Design review of an antibody Fv against a Fictibacillus DUF5082 protein

The target was a DUF5082 domain-containing protein from Fictibacillus, and the site lay across its helices.

Target sequence: MLGFMDGVRVQRQIESINRDIQQIKEVQLGLLTLQKETNTLSQNIARDVTQETREDIWKGKKQQEYKDMYESLDKTLSMFKGDIGQQVYYMEYWIYYLEGERSRLMVSLHEMKEALKKQESTK

Starting Fv: VH: QVQLVQSGAEVKKPGSSVKVSCKASGGSSNIPVISWVRQAPGQGLEWMGRIAYYSGRTNYAQKFQGRVTITADESTSTAYMELSSLRSEDTAVYYCASDPPPDEQMFGYLVIWGQGTMVTVSS VL: DIQMTQSPSSLSASVGDRVTITCRASQGIRNFLAWYQQKPGKAPKLLIYDASSLHTGVPSRFSGSGSGTDFTFTISSLQPEDIATYYCQQNHSYTATFGGGTKVEIK

Structure prediction before any mutation:
């Protein structure tokens, strides 16, 4: 007999998967918030650099070095935003895998319950 | 062997909305992510957005932000794209497309395509 | 959104010619770049993913290279069945972007 204890074990596995999926979704939200904050930072830096490097205020080799440094920073922030997006996207596939595992366990649990019903009715 | 089957062609008046469906069938009916891509007659491809089935998370191209709504019903393996405030320039073929299953490690690449849905916006 | 600049917009070549198409991203996208082929009246078909990986069943005359911002798609020996429009697509950010397309014709 598969028994009551096997059903309890499968139920606990389903509950563990549900918690894991929720934690992944929470991490995704944190990552998307970070991506939004990074985008805001990039916009603020671009605006401030444009104002501080206007030729009617300041021009020369030192100014060009400032522009080059901020251009490099902007490229780095853009790459970071993309990498965050990729991570959130890969985590959709982790959720997909876990949902598949949960689905298989739910079928298994249903089959155990049906077998117990059949066993009791043939007594 | 997953197939994406879209709803039929539609003729709409300017200012109205259209909702196109995309049903996954065959093999594993569940797919992790669905994207929507449109193509006006004689024009290039435009990525509109995507939805992750299990998280419900959406992501829209800036051009369509505020006018497009992508939803999914995982119980029927069907995704929907609704475009509001239609104009004549929204006349296009609308495709849904999906990543392959995760074991192919081709995340974000559109392998499985629906047949396309022609939406015509005219007075 | 990341801008994808694809060139040329069209080209005409003879059977057997080497054909080269380029795509430039407005920011670094590492190798998250795909190439699609679309024939008239059909949905696009994925040819190359991750900049250089050939999708299953795609003939070896197709190839891709590049990383960062500059990408190249090559048909080593153009065949009559390769008449199509070709698109690049970035998938580095959580949004995706297609290039403008390149129509390839046979002289």
């Amino acid at each position: 007999m598969l028994g009551f204890m096997d059903g309890v074990r499968v139920q606990r596995q389903i509950e563990s998967i549900n918690r894991d999926i929720q934690q992944i979704k929470e991490v995704q939200l944190g990552l998307l918030t970070l991506q939004k904050e990074t985008n805001t930072l990039s916009q603020n830096i671009a605006r401030d650099v444009t104002q501080e490097t206007r030729e009617d205020i300041w021009k020369g080799k030192k100014q060009q070095e400032y522009k080059d440094m901020y251009e490099s920073l902007d490229k780095t922030l853009s790459m970071f935003k993309g990498d965050i997006g990729q991570q959130v996207y890969y985590m959709e596939y982790w959720i997909y895998y876990l949902e598949g595992e949960r689905s298989r366990l739910m079928v298994s649990l249903h089959e155990m319950k049906e077998a117990l019903k059949k066993q009791e009715s043939t007594k | 062997q997953v197939q994406l089957v879209q709803s039929g062609a539609e003729v709409k008046k300017p200012g109205s909305s259209v909702k196109v469906s995309c049903k996954a069938s065959g093999g594993s009916s569940n797919i992790p992510v669905i994207s929507w891509v449109r193509q006006a007659p004689g024009q290039g491809l435009e990525w509109m957005g995507r939805i992750a089935y299990y998280s419900g998370r959406t992501n829209y191209a800036q051009k369509f932000q505020g006018r497009v709504t992508i939803t999914a019903d995982e119980s029927t393996s069907t995704a929907y794209m609704e475009l509001s405030s239609l104009r004549s320039e929204d006349t296009a073929v609308y495709y849904c497309a999906s990543d392959p299953p995760p074991d192919e490690q081709m995340f974000g690449y559109l392998v499985i395509w629906g047949q396309g849905t022609m939406v015509t916006v005219s007075s | 959104d990341i801008q994808m600049t694809q060139s040329p917009s069209s080209l005409s070549a003879s059977v057997g010619d080497r054909v080269t198409i380029t795509c430039r991203a407005s920011q670094g996208i590492r190798n998250f770049l795909a190439w699609y082929q679309q024939k008239p009246g059909k949905a696009p078909k994925l040819l190359i993913y991750d900049a250089s990986s050939l999708h299953t069943g795609v003939p070896s005359r197709f190839s891709g290279s590049g990383s960062g911002t500059d990408f190249t798609f090559t048909i080593s020996s153009l065949q009559p069945e390769d008449i199509a429009t070709y698109y690049c697509q970035q998938n580095h950010s959580y949004t995706a972007t297609f290039g403008g397309g390149t129509k390839v014709e046979i002289k």

Most of the site ran from target S78 to E99, including the acids D83, E92 and E99 and a cluster of tyrosines between Y89 and Y97. Target K25, Q28, L32 and Q35 lay alongside. Residues are numbered sequentially along each chain, without an antibody numbering scheme. Every structure and binding outcome described here was computed, not measured.

Trial 1 took the starting Fv as the working design, meaning the best so far, and made the heavy-chain swaps N30F, I31L, P32W and V33Y. In this CDR-H1 stretch, N30 and I31 had grazed target Y96, P32 had rested against target Y93 and Y96, and V33 against target Y89. From what the model said, the swaps likely diminished binding, and they were dropped. No reliable pose emerged, though so much added bulk may have crowded the target's tyrosines.

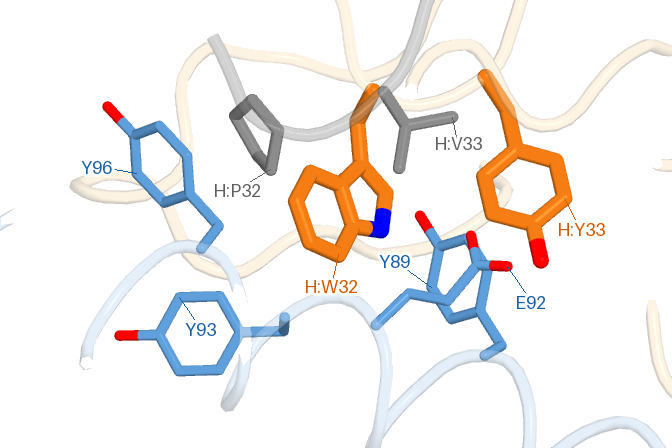
Heavy-chain P32W and V33Y, with old side chains in gray and new ones in orange, near target Y89, Y93 and Y96 in blue. Only one of the repeated predictions is pictured each time, with dashes for its possible hydrogen bonds; the text counts only contacts that most of the models share.

Trial 2 combined heavy-chain N30F and G108T with light-chain R30Y and F32Y. Heavy-chain N30 had brushed target Y96, and the G108 backbone had hydrogen-bonded to target Y89. Light-chain R30 had lain against target M79 and formed a salt bridge with D83, while light-chain F32 had covered target Q86. Where these swaps were made, predicted affinity fell steeply, so none was kept. The Fv could not be placed with confidence, leaving the lost salt bridge as just one possible cause.

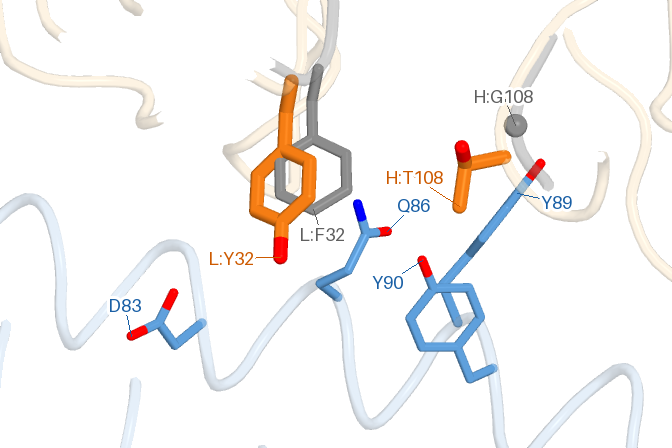
Heavy-chain G108T and light-chain F32Y with target D83, Q86, Y89 and Y90.

Trial 3 made heavy-chain D103P, F107M and G108A in CDR-H3, plus light-chain Y94D. D103 had made no lasting contact, F107 had pressed on target Y89, Y90 and Y93, and G108 had its backbone bond to target Y89. Light-chain Y94 had sat against target L32, V88 and Y89 and hydrogen-bonded to E92. So, set against the working design, the variant was predicted to bind tighter, and it took over. Light-chain D94 now hydrogen-bonded to target Q35. Heavy-chain A108 packed against target Y89, M107 only skimmed target Q86 and Y93, and P103 stayed free. Heavy-chain D99 also lost its bonds to target Y89 and Y93, so the contacts did not readily explain the gain.

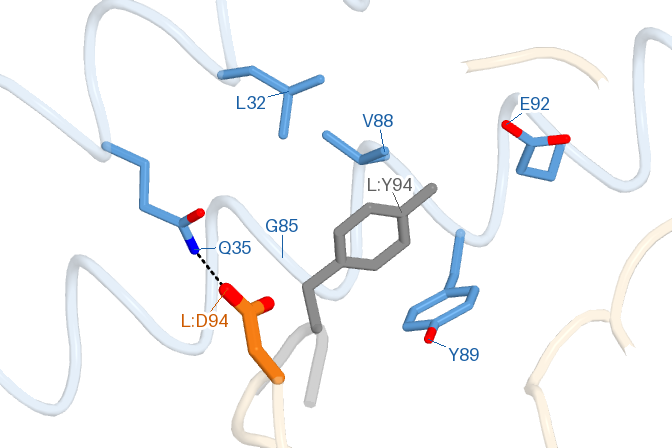
Light-chain Y94D with target L32, Q35, V88, Y89 and E92.

Trial 4 tried heavy-chain S29Y and Y53F with light-chain H92V. S29 had lacked a steady partner, and Y53 had just reached target E92. H92 had nestled against target M79 and G82, hydrogen-bonding to the backbone and side chain of D83. The model's call was that binding was sharply down, and the swaps were discarded. There was no dependable structure, but a valine side chain cannot make the histidine's hydrogen bonds, which may have contributed.

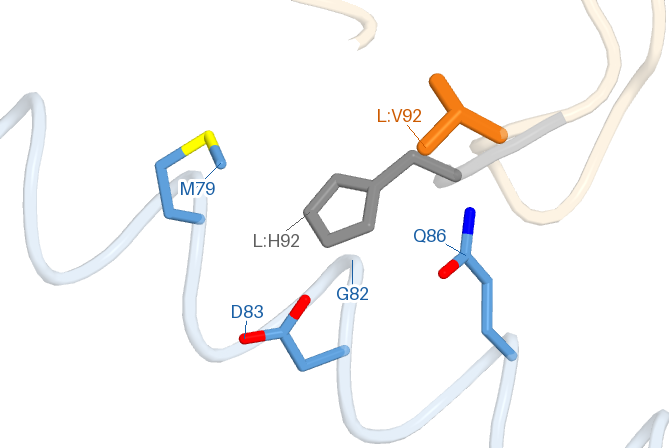
Light-chain H92V with target M79, G82, D83 and Q86.

Trial 5 made heavy-chain R50N, Y54K and A108T. R50 and A108 had both leaned on target Y89, with R50 also hydrogen-bonding to it. Y54 had spread over target E92, I95, Y96 and E99, its backbone bonded to E92. In this variant, the modelled interaction was weakened, and the working design stood. N50 kept the hydrogen bond without the packing, and T108 still met target Y89. K54 formed a salt bridge with target E99 but gave up the rest of the patch, suggesting that a charge pair was poor compensation for broad packing.

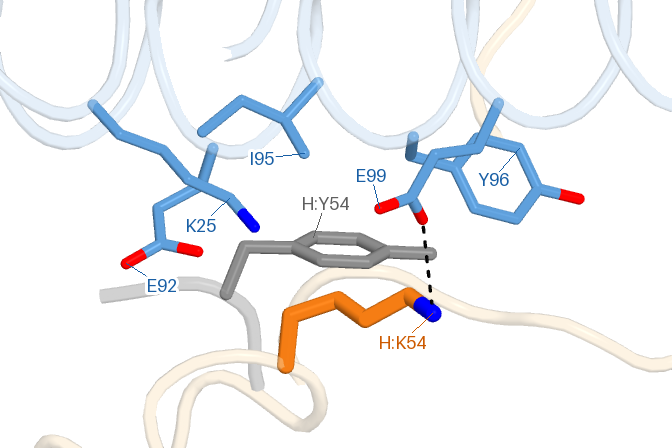
Heavy-chain Y54K with target E92, I95, Y96 and E99.

Trial 6 joined heavy-chain S55N to light-chain N91T and H92Q. S55 had hydrogen-bonded to target E92, the N91 backbone to target Q86, and H92 to target D83. Going by the model, the swaps likely had little effect on binding, and they were not adopted. N55 only grazed target Q28 and E92, although heavy-chain R57 gained a salt bridge to the latter. T91 retained the backbone bond, which needs no particular side chain. Q92 still packed against target M79 and G82 and bonded to D83, so glutamine seemed able to stand in for histidine.

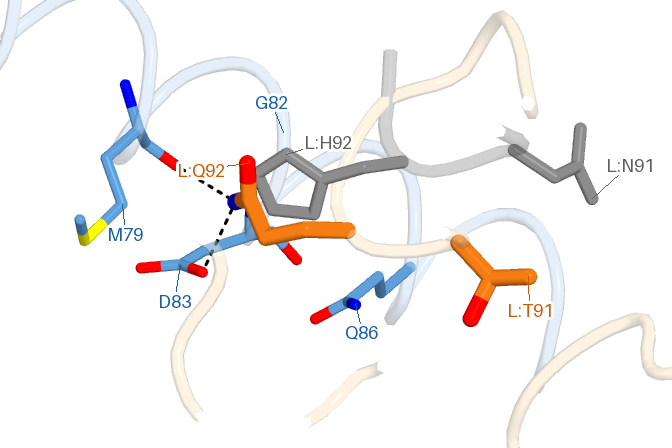
Light-chain H92Q and N91T with target M79, G82, D83 and Q86.

Trial 7 made heavy-chain S29T and S55D with light-chain G28K and F32W. S29 had no regular contact, S55 had bonded to target E92, G28 had brushed target M79, and F32 had rested on target Q86. With these swaps in place, computed affinity dropped a long way, and they were set aside. The pose was too uncertain to read. An aspartate beside target E92 could have been repelled, or the tryptophan could have been too large.

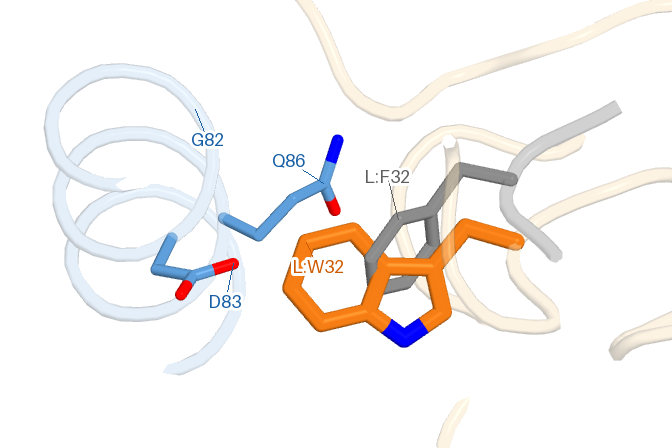
Light-chain F32W with target G82, D83 and Q86.

Trial 8 made light-chain F32Y and H92Y, where F32 had met target Q86 and H92 had held target M79, G82 and D83. Compared with the working design, the variant was expected to bind tighter, and both swaps were carried forward. Y32 stayed on target Q86. Y92 preserved the histidine's contacts, added a hydrogen bond to the target M79 backbone, and engaged target Q86 through packing and a backbone bond. A larger ring with a polar tip plausibly suited this partly polar surface, although neither swap was tested alone.

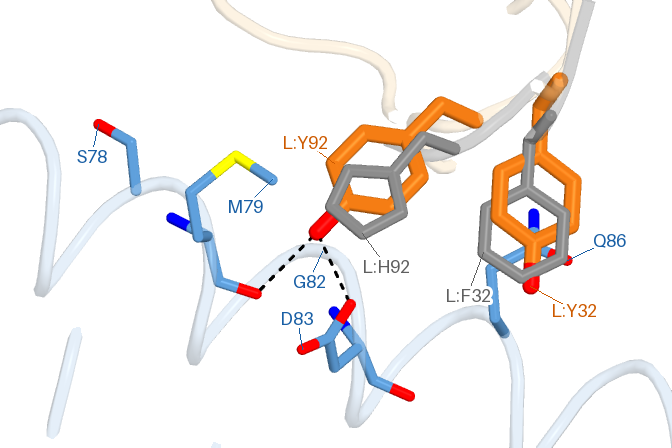
Light-chain H92Y and F32Y with target M79, G82, D83 and Q86.

Trial 9 tried heavy-chain P32Q and P102L with light-chain R30H. P32 had lain against target Y93 and Y96, P102 had skimmed target Y93, and R30 had contacted target M79 and paired with D83. Here the call was that predicted binding was far down, so nothing changed. No trustworthy pose resulted. Removing the prolines may have loosened their loops, and a mostly neutral histidine would replace arginine poorly in a salt bridge.

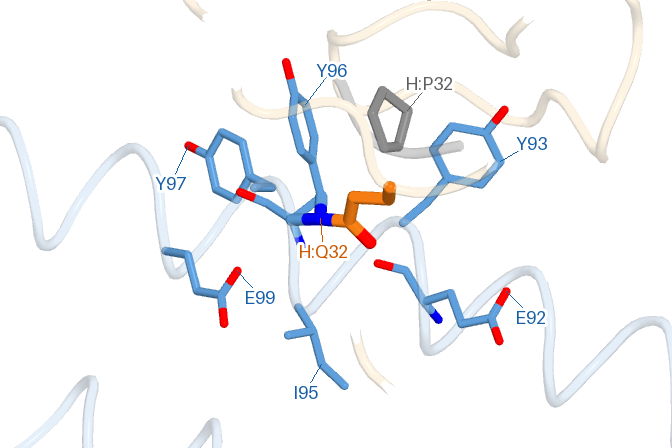
Heavy-chain P32Q with target E92, Y93, Y96 and Y97.

Trial 10 made heavy-chain I31V and R57F with light-chain S93G. I31 had grazed target Y96, R57 had touched target L32 and formed a salt bridge with E92, and S93 had no stable partner. In this variant, the predicted interaction was strengthened, and it became the working design. F57 settled against target L32, V88 and Y89, the patch once covered by light-chain Y94. V31 still grazed target Y96, G93 lightly met target G82, G85, Q86 and Y89, and heavy-chain R50, Y53 and Y54 gained hydrogen bonds. Covering the hydrophobic patch may have helped, but its share was not isolated.

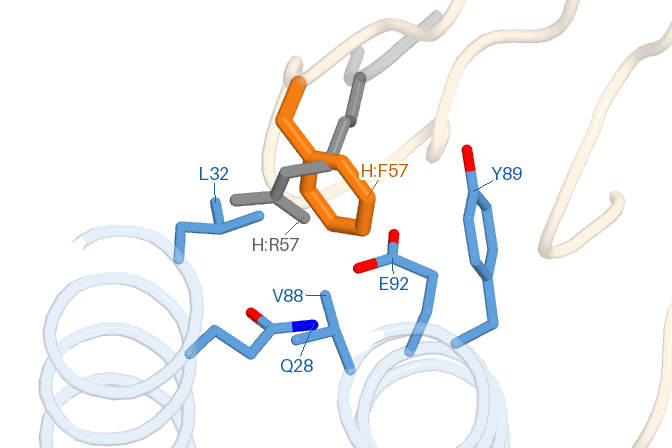
Heavy-chain R57F with target L32, V88, Y89 and E92.

Trial 11 combined heavy-chain Y53M and Y54D with light-chain R30W and D94P. The Y53 backbone had bonded to target E92, while Y54 had backbone bonds to target K25 and E92 and covered I95, Y96 and E99. R30 had held target M79 and D83, and D94 had bonded to target Q35. By the model's account, the swaps likely diminished binding greatly, and all were dropped. No clear pose was found. Possible causes included the lost salt bridge and an aspartate placed near target E92 and E99.

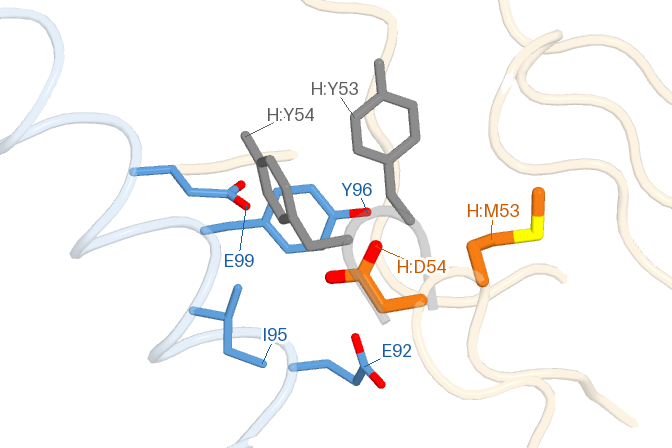
Heavy-chain Y54D and Y53M with target E92, I95, Y96 and E99.

Trial 12 made heavy-chain V33F and the reversion F57R. V33 had sat against target Y89 and Y93, and F57 against target L32, V88 and Y89. Where this pair was introduced, predicted affinity was roughly preserved, and the working design stayed. F33 kept the valine's partners and added target E92. R57 traded the hydrophobic patch for a hydrogen bond to target Q28 and a salt bridge with E92. Either heavy-chain position 57 accepted both chemistries, or the swaps offset each other.

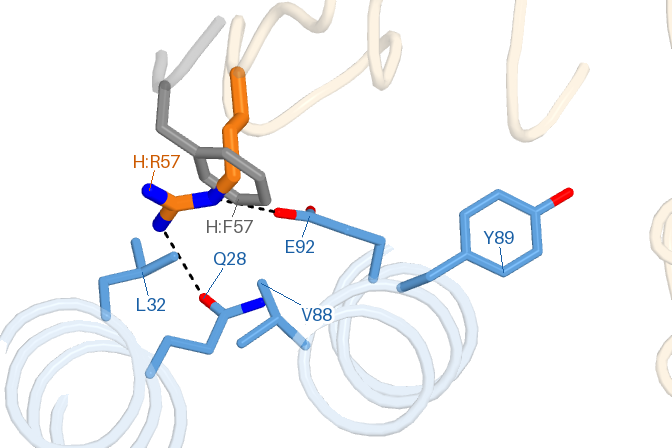
Heavy-chain F57R with target Q28, L32, V88, Y89 and E92.

Trial 13 made heavy-chain V31W with light-chain R30I, Y92E and D94T. V31 had brushed target Y96, R30 and Y92 had both engaged target M79 and D83, and D94 had bonded to target Q35. Next to the working design, the variant was predicted to bind far more weakly, and it was discarded. W31 and I30 found no steady partners, and T94 made only glancing contacts. E92 packed against target G82 but sat close to D83. That target acid had lost a positive partner and gained a negative neighbour, a likely reason for the drop.

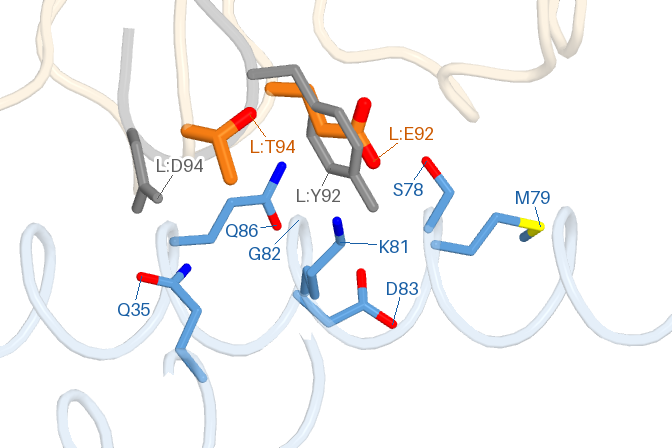
Light-chain Y92E and D94T with target Q35, M79, G82 and D83.

Trial 14 paired heavy-chain Y54L with light-chain Y92F. Y54 had covered target I95, Y96 and E99, and Y92 had hydrogen-bonded to target M79 and D83 while packing around them. The computed call was that binding was down, and neither swap was kept. L54 covered the same patch but lost the backbone bond to target K25. F92 still packed in place but made no hydrogen bonds. This suggested that the light-chain tyrosine's hydroxyl mattered, though the leucine could also have been responsible.

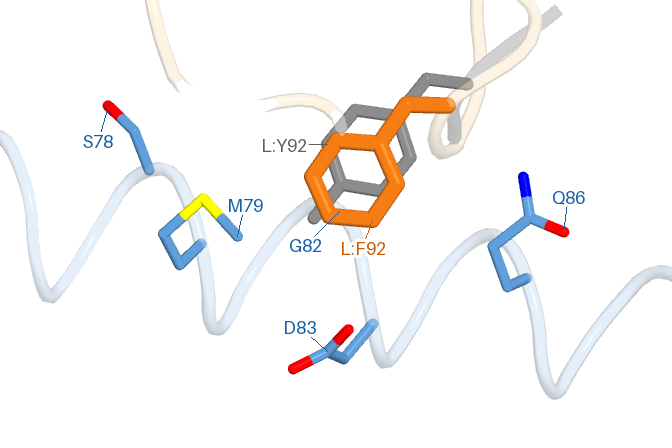
Light-chain Y92F with target M79, G82, D83 and Q86.

The best design overall came from trial 10. It carried heavy-chain I31V, R57F, D103P, F107M and G108A, with light-chain F32Y, H92Y, S93G and Y94D. It was predicted to bind far better than the starting Fv, with moderate confidence in the modelled interface.

Final Fv: VH: QVQLVQSGAEVKKPGSSVKVSCKASGGSSNVPVISWVRQAPGQGLEWMGRIAYYSGFTNYAQKFQGRVTITADESTSTAYMELSSLRSEDTAVYYCASDPPPPEQMMAYLVIWGQGTMVTVSS VL: DIQMTQSPSSLSASVGDRVTITCRASQGIRNYLAWYQQKPGKAPKLLIYDASSLHTGVPSRFSGSGSGTDFTFTISSLQPEDIATYYCQQNYGDTATFGGGTKVEIK

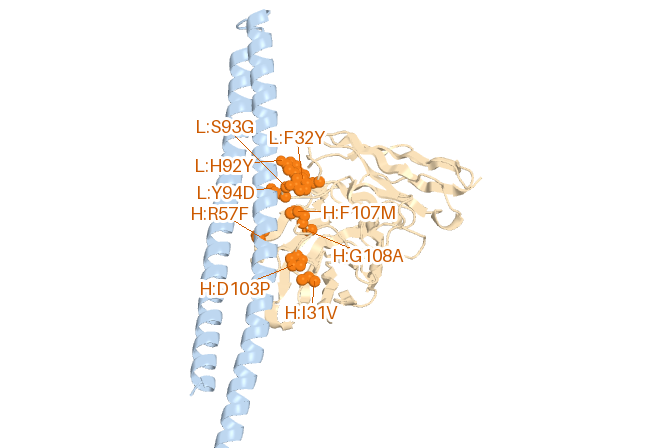
The whole final complex, with the target in pale blue, the Fv in pale orange and side chains that differ from the start as orange spheres.

Because swaps always came in groups, the preferences at single positions remained inferences. Around target M79, D83 and Q86, the predictions favored arginine at light-chain 30, tyrosine or phenylalanine at light-chain 32, and a side chain at light-chain 92 that both packed and donated a hydrogen bond, preferably tyrosine. Against the target's tyrosine cluster they favored proline at heavy-chain 32, while heavy-chain 33 appeared to accept valine or phenylalanine. They also favored tyrosine at heavy-chain 54 over target I95, Y96 and E99, and phenylalanine at heavy-chain 57 over target L32, V88 and Y89, with arginine a possible alternative there. They went against designs that replaced light-chain R30, stripped the hydrogen-bond donor from light-chain 92, loaded CDR-H1 with several bulky residues, or put acids beside target D83, E92 or E99.